Scientist: The target is an S100-P-like protein from the fish Centroberyx, and the binder is an 86-residue minibinder.

Target sequence: MGRISQSMMSLIEIFNEYAAAEGNANTLTKTEVKKLFEEEIPTYLTGGKNQVEVDKLIQDLDEDGDSEVNFSEFMILISNLSCNFYEMMTAS

Starting binder: SEEEKKKAEDKEAVQKLFKAFFTIAALIYDYMNGEISITEVVEEAQDMIDDLRELVEEVDASDFAKKFLKELEDVLKALKEKEANQ

The predicted pose of the binder on its target:
């Protein structure tokens, strides 16, 4: 298995581990999202612009009440963080 | 300037490569949970990768983007092998 496939599987495994902590095994609650970011994503990736995006996701979950994050929504967030980090690393 | 245009085109290509990577991961997740078939995963991944291949070639994207595309091509190959063995 190549590195990209391994990375995809790792994201799936991480999501499932945190989602399984409470009721719905296929979605993340607000508490699970916070815990996942605290434990799995180093602070240098979550600072600045990326911290704003994580904070906005958490705020949106609070505003929608019953909203939880499914895997697709989690992937969208991680994609945005990855793009921001890449942009920062290659800034001219 | 021409340099700024080239950087913008490459940045767009890389952003689309990231989006495709995470979208394919989401498709695999849905397949693993019985929500879609492996054929659906292959079809969607193929479409995205075909579009990315054309874009990367059109803009003469960076070595990073070309290598990223090659890795996604390898994922697609693995998905097609899984489809063939179902």
């Amino acid at each position: 298995m190549g590195r990209i496939s391994q990375s995809m599987m790792s994201l799936i495994e991480i999501f499932n581990e945190y989602a399984a902590a409470e009721g719905n095994a296929n979605t993340l609650t607000k508490t699970e999202v916070k815990k996942l970011f605290e434990e799995e994503i180093p602070t240098y990736l979550t600072g600045g612009k990326n911290q704003v995006e994580v904070d906005k996701l958490i705020q949106d979950l609070d505003e929608d009440g019953d909203s939880e994050v499914n895997f697709s929504e989690f992937m969208i967030l991680i994609s945005n963080l990855s793009c921001n980090f890449y942009e920062m690393m290659t800034a001219s | 300037s021409e340099e700024e245009k080239k950087k913008a085109e490459d940045k767009e290509a890389v952003q689309k490569l990231f989006k495709a990577f995470f979208t394919i991961a989401a498709l695999i997740y849905d397949y693993m949970n019985g929500e879609i078939s492996i054929t659906e995963v292959v079809e969607e991944a193929q479409d995205m990768i075909d579009d990315l291949r054309e874009l990367v070639e059109e803009v003469d994207a960076s070595d990073f983007a070309k290598k990223f595309l090659k890795e996604l091509e390898d994922v697609l190959k693995a998905l097609k092998e899984k489809e063939a063995n179902q």

Where is the site?

Colleague: It is a mostly helical, largely hydrophobic surface, formed by target residues from G2 to N16 and from F71 to T90. The binder covers it with helices 1 and 3. Every structure and outcome here is a model's prediction, with no laboratory measurement behind it.

Scientist: What happens with F22→Y and F64→Y together? Binder F22, on helix 1, rests against target L11, M75, I78, S79 and S82, while F64, on helix 3, touches target Y86.

Colleague: The modelled interface deteriorates, and no reliable pose emerges. Burying a hydroxyl in the greasy pocket around F22 may be costly, but either mutation could be responsible. The starting design remains the parent sequence, the best so far, on which each candidate is built.

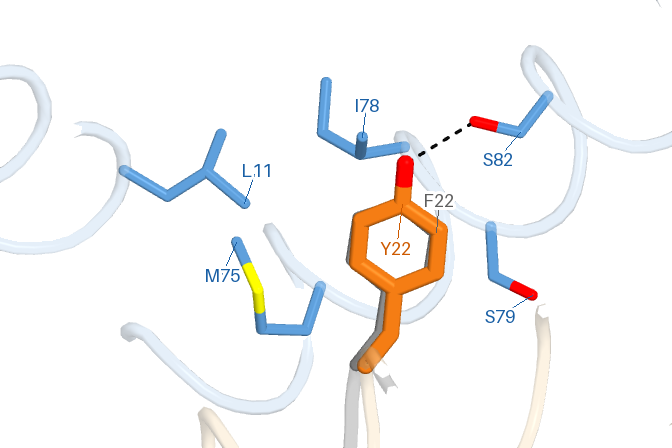
F22→Y beside target L11, M75, I78, S79 and S82, with the old side chain gray, the new one orange and target residues blue, as in all close-ups. Only one of the repeated predictions is pictured each time, with dashes for its possible hydrogen bonds; the discussion ignores those that don't recur across predictions.

Scientist: How about Q15→F, where the helix 1 glutamine lies against target C83?

Colleague: That comes out ahead in the prediction and joins the parent sequence. The phenylalanine also contacts C83, and its ring probably covers that nonpolar side chain better than a polar amide does.

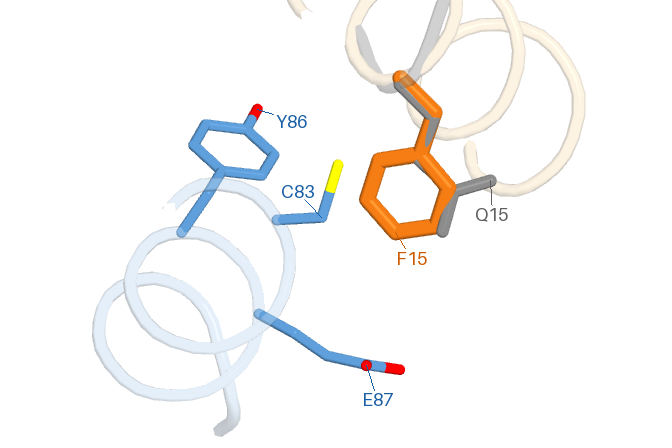
Q15→F with target C83, Y86 and E87.

Scientist: Binder V14, on helix 1, leans on target Y86. What does V14→A do?

Colleague: It underperforms in silico and is dropped. Alanine still reaches Y86, and binder Y29 gains a hydrogen bond to target N26, but a lone methyl presumably covers too little of the tyrosine ring.

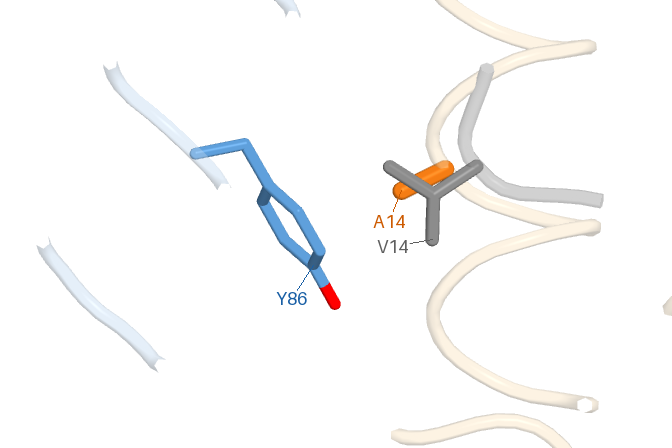
V14→A next to target Y86.

Scientist: Take F15→Y, F22→N and A25→H together. Binder F15 touches target C83, F22 fills its pocket, and A25 sits against target M8.

Colleague: The calculation strongly disfavors this candidate and cannot place it with confidence. Asparagine likely leaves the pocket underfilled, and histidine may crowd M8, though the effects cannot be separated. None is kept.

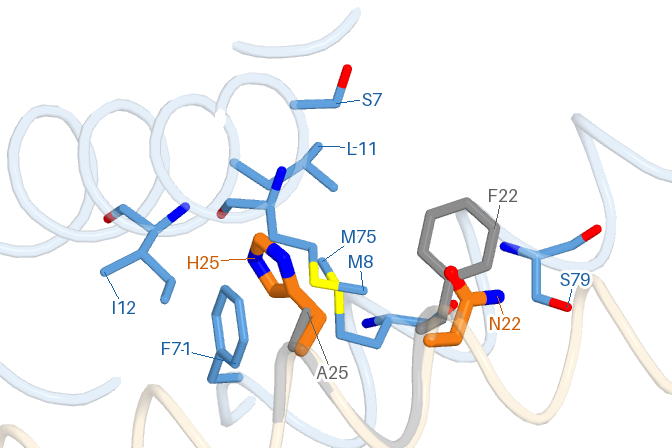
F22→N and A25→H, laid onto the earlier design's pose, with target S7, M8, L11, I12, F71, M75 and S79.

Scientist: And V14→S, at the valine beside target Y86?

Colleague: By the model it is far less likely to bind, with no dependable pose, so valine stays. Serine is both small and polar, which plausibly makes it a poor partner for an aromatic face.

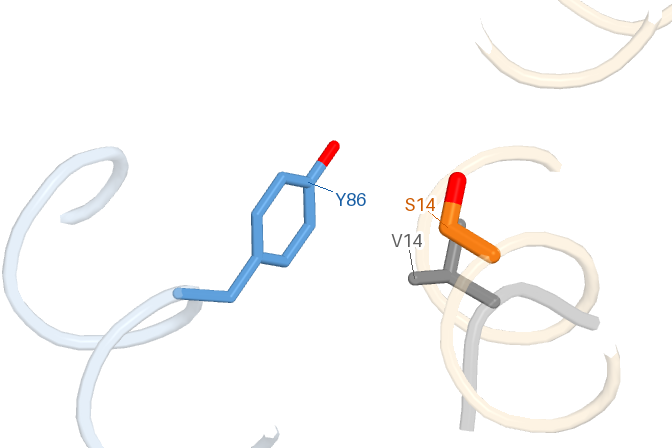
V14→S alongside target Y86.

Scientist: Binder A78, on helix 3, has no consistent contact with the target. What comes of A78→E?

Colleague: The modelled interface improves greatly, and the mutation is carried forward. Glutamate reaches the start of the target chain, hydrogen bonding to S5 and the backbone of G2, which probably anchors this edge. Binder K67 also no longer sits near the like-charged target R3, although the hydrogen bond from binder Y29 to target N16 drops out.

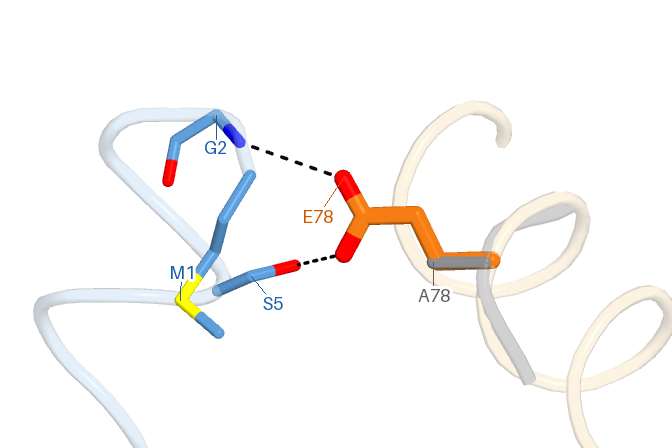
A78→E with target M1, G2 and S5.

Scientist: With E78 in place, how does V14→A fare against target Y86?

Colleague: It comes out behind in the prediction again and is set aside. Alanine keeps the Y86 contact and the bond between binder Y29 and target N16 reappears, but that apparently does not make up for the smaller side chain.

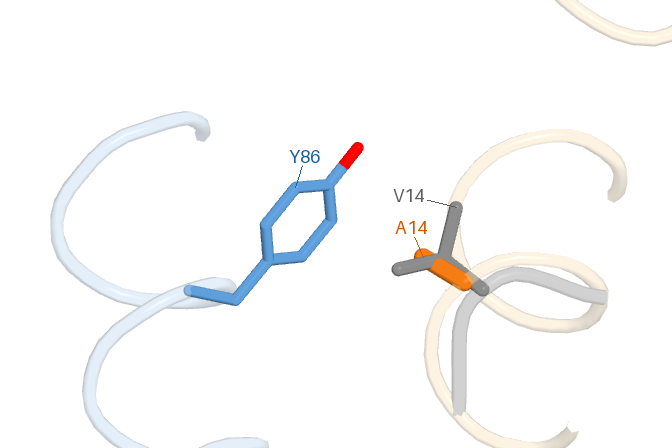
V14→A facing target Y86.

Scientist: What about F18→I with D60→N? Binder F18, on helix 1, contacts target S82, C83 and Y86, while D60 is in a loop with no lasting target contact.

Colleague: The calculation favors the pair, and both enter the parent sequence. Isoleucine keeps S82 and C83 but gives up Y86, and binder K19 now rests on C83. N60 makes no steady contact either. A smaller side chain may let helix 1 settle more comfortably, but neither mutation can take the credit alone.

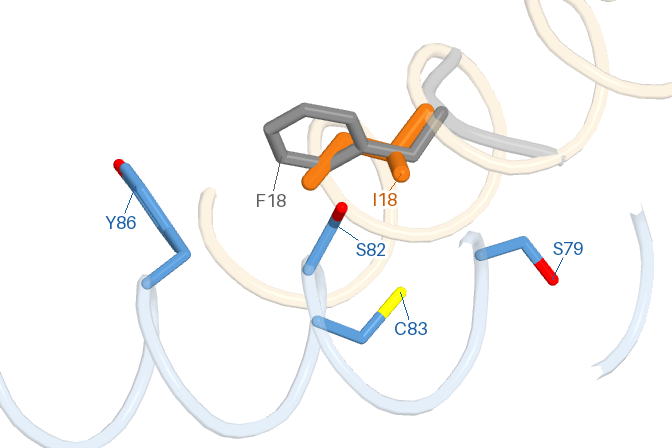
F18→I with target S79, S82, C83 and Y86.

Scientist: Consider K11→Y, F22→W and L72→K. Binder K11 forms a salt bridge with target E87, F22 occupies its pocket, and L72, on helix 3, grazes target I4 and M8.

Colleague: This candidate underperforms badly in silico, has no trustworthy pose and is discarded. Tryptophan may be too large for the pocket, lysine brings charge near hydrophobic residues, and tyrosine cannot form the salt bridge. Any of these could contribute.

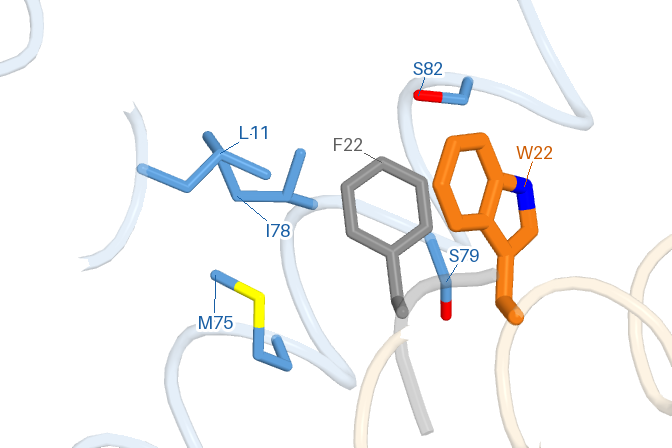
F22→W, laid onto the earlier design's pose, with target L11, M75, I78, S79 and S82.

Scientist: What does F22→I do alone, in the pocket lined by target L11, M75, I78, S79 and S82?

Colleague: The modelled interface deteriorates sharply, so phenylalanine stays. Isoleucine holds M75, I78 and S79 but loses L11 and S82, and binder E78 lets go of target G2. Being hydrophobic is apparently not enough, as the pocket seems to need the ring's reach and flat shape.

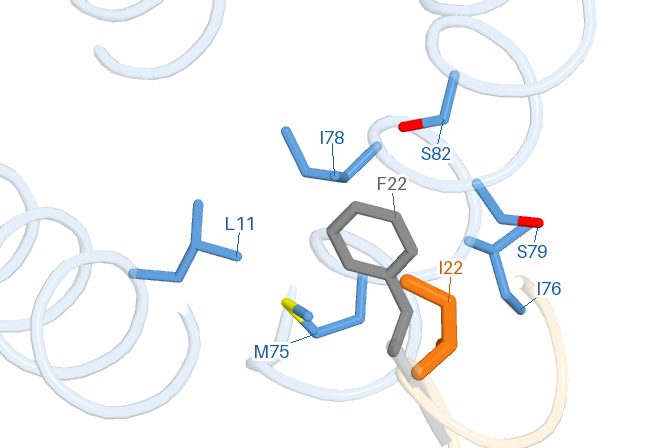
F22→I among target L11, M75, I76, I78, S79 and S82.

Scientist: How does V14→N compare, at the valine that touches target Y86?

Colleague: It is disfavored by the calculation and not kept. Asparagine lies against Y86 and even hydrogen bonds to it, but binder F64 loses Y86, I18 loses target S82, and E78 loses target G2. The new bond probably does not repay the cost of shielding a polar group from water.

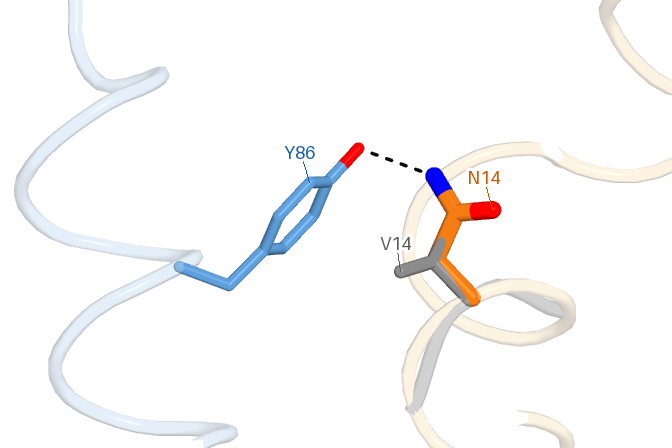
V14→N against target Y86.

Scientist: Then A25→E with Y29→F? On helix 1, A25 touches target M8, while Y29 lies on target I12, F15 and F71 and can hydrogen bond to N16.

Colleague: They come out far behind in the prediction, and the parent sequence stands. Glutamate pushes in among target M8, L11, I12, F71 and M75, and binder F21 loses target S7 and L11. F29 keeps the nonpolar contacts but has no hydroxyl for N16. Burying a charge is a likely cause, though the mutations are not tested separately.

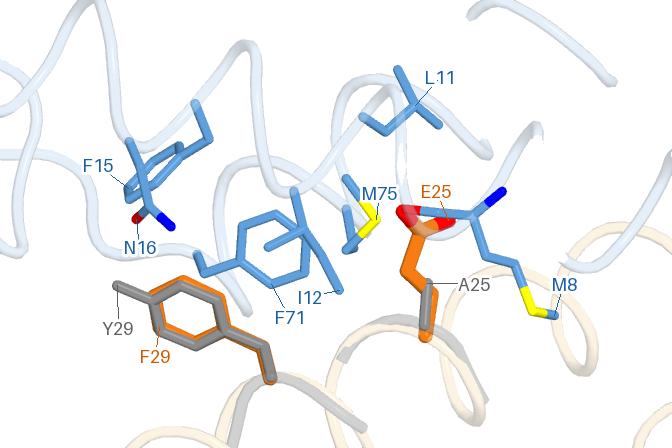
A25→E and Y29→F with target M8, L11, I12, F15, N16, F71 and M75.

Scientist: What if V14→F replaces the valine next to target Y86?

Colleague: The candidate is much less likely to bind, by the model, and valine is retained. The ring contacts Y86, but binder F64 no longer does, and E78 loses target G2. The extra bulk may displace its neighbors. With the alanine, serine and asparagine results, this suggests a space suited to a medium-sized nonpolar side chain.

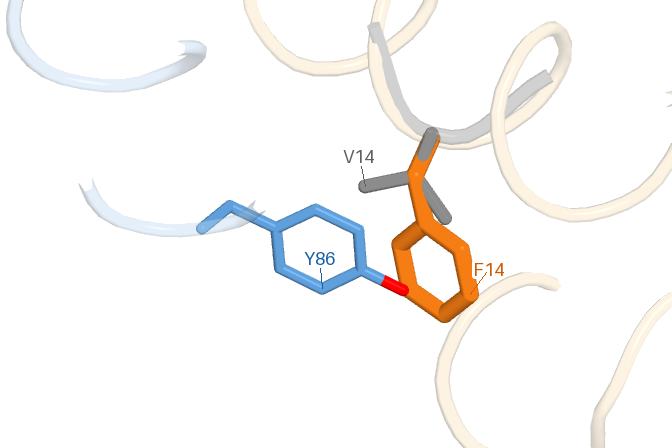
V14→F beside target Y86.

Scientist: How do K11→L, E54→K and V75→F fare? Binder K11 pairs with target E87, E54 on helix 2 has no regular target contact, and V75 on helix 3 touches target I4 and M8.

Colleague: Together they outperform the parent sequence in silico, and all are adopted. The leucine trades the salt bridge for packing against target Y86 and E87, F75 spans target I4, S5 and M8, and K54 stays clear of the interface. Binder E71 gains a salt bridge with target R3, while F22 loses S82 and E78 loses G2. Broader nonpolar coverage may explain the gain, but the credit belongs to the set.

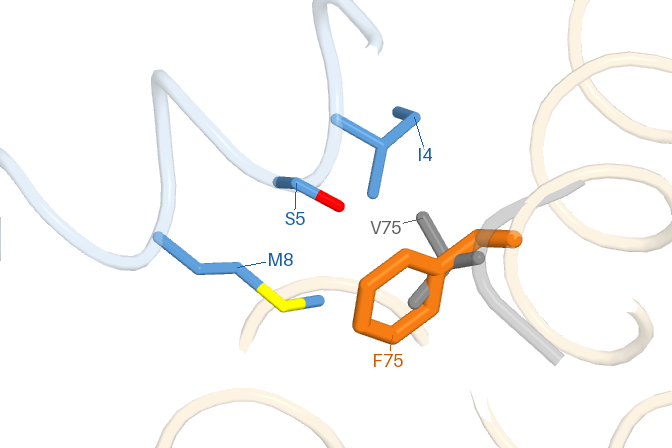
V75→F with target I4, S5 and M8.

Scientist: What of F21→Y, F22→I and M32→F, all on helix 1? F21 contacts target I4, S7, M8 and L11, F22 contacts target L11, M75, I78 and S79, and M32 contacts target M9 and I12.

Colleague: The calculation heavily disfavors them, and none is carried forward. Y21 hydrogen bonds to target S7 and reaches M75, and F32 keeps the methionine's partners. I22 picks up target I76 but loses L11 and I78. Since F22→I is damaging alone, it is the likeliest cause, which leaves the other mutations unjudged.

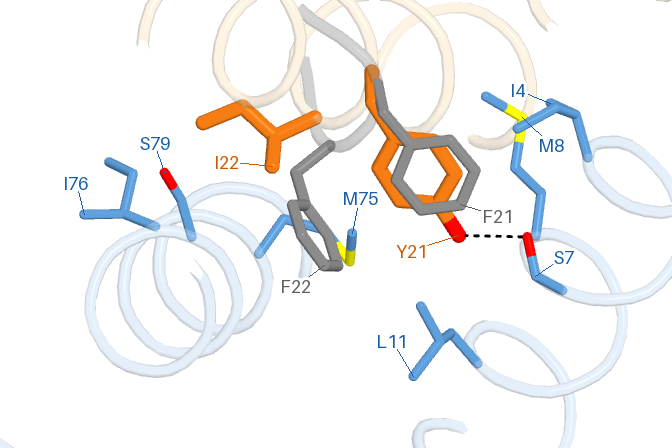
F21→Y and F22→I with target I4, S7, M8, L11, M75, I76 and S79.

Scientist: Binder E71, on helix 3, forms a salt bridge with target R3 and lies against I4. What does E71→D do?

Colleague: The prediction is essentially unchanged, so the parent sequence keeps E71. The shorter aspartate retains I4 but loses the salt bridge, while binder L72 settles on I4 and E78 regains target G2. These shifts may offset each other, or the bridge may matter little.

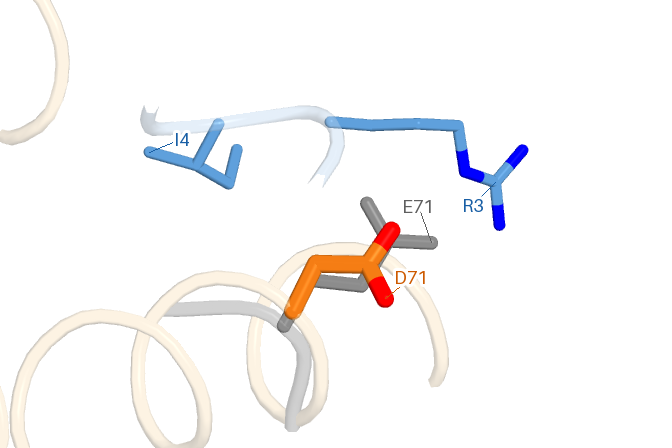
E71→D near target R3 and I4.

Scientist: Which design is best overall?

Colleague: The one combining K11→L, Q15→F, F18→I, E54→K, D60→N, V75→F and A78→E. It comes out far ahead of the start in the prediction, with a confidently modelled interface.

Final binder: SEEEKKKAEDLEAVFKLIKAFFTIAALIYDYMNGEISITEVVEEAQDMIDDLRKLVEEVNASDFAKKFLKELEDFLKELKEKEANQ

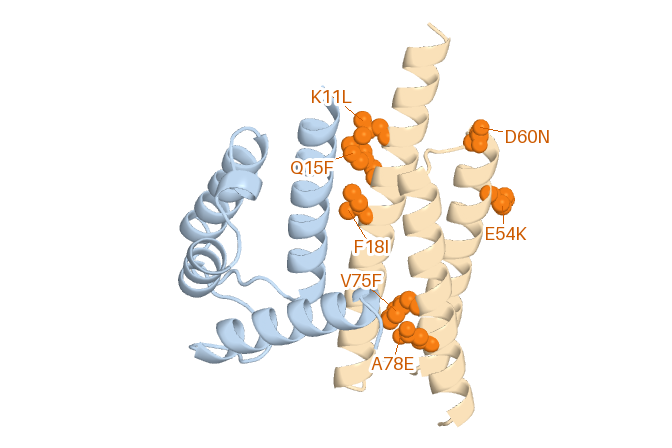
The whole final complex, with the target pale blue, the binder pale orange and side chains that differ from the start as orange spheres.

Scientist: So what does this target want from a binder?

Colleague: The predictions favor a nonpolar helix 1 face with closely fitted side chains. That means phenylalanine at binder position 22 for the pocket around target L11, M75 and I78, valine at 14 against target Y86, and phenylalanine at 15 over target C83. On helix 3, they favor glutamate at 78, within hydrogen bonding distance of target S5.

Binder L11, I18 and F75 suit the site too, though each is favored only alongside other mutations. Binder F21, A25, Y29 and M32 cover the target's first helix, and change only in disfavored combinations, so their individual needs are less certain. Position 71 accepts either acidic residue.

The calculations argue against smaller, polar or bulky aromatic replacements at 14, against giving up phenylalanine at 22, and more tentatively against a large or charged side chain at 25. On this surface, an added hydrogen bond appears to help at the edge but not to compensate for disturbed packing.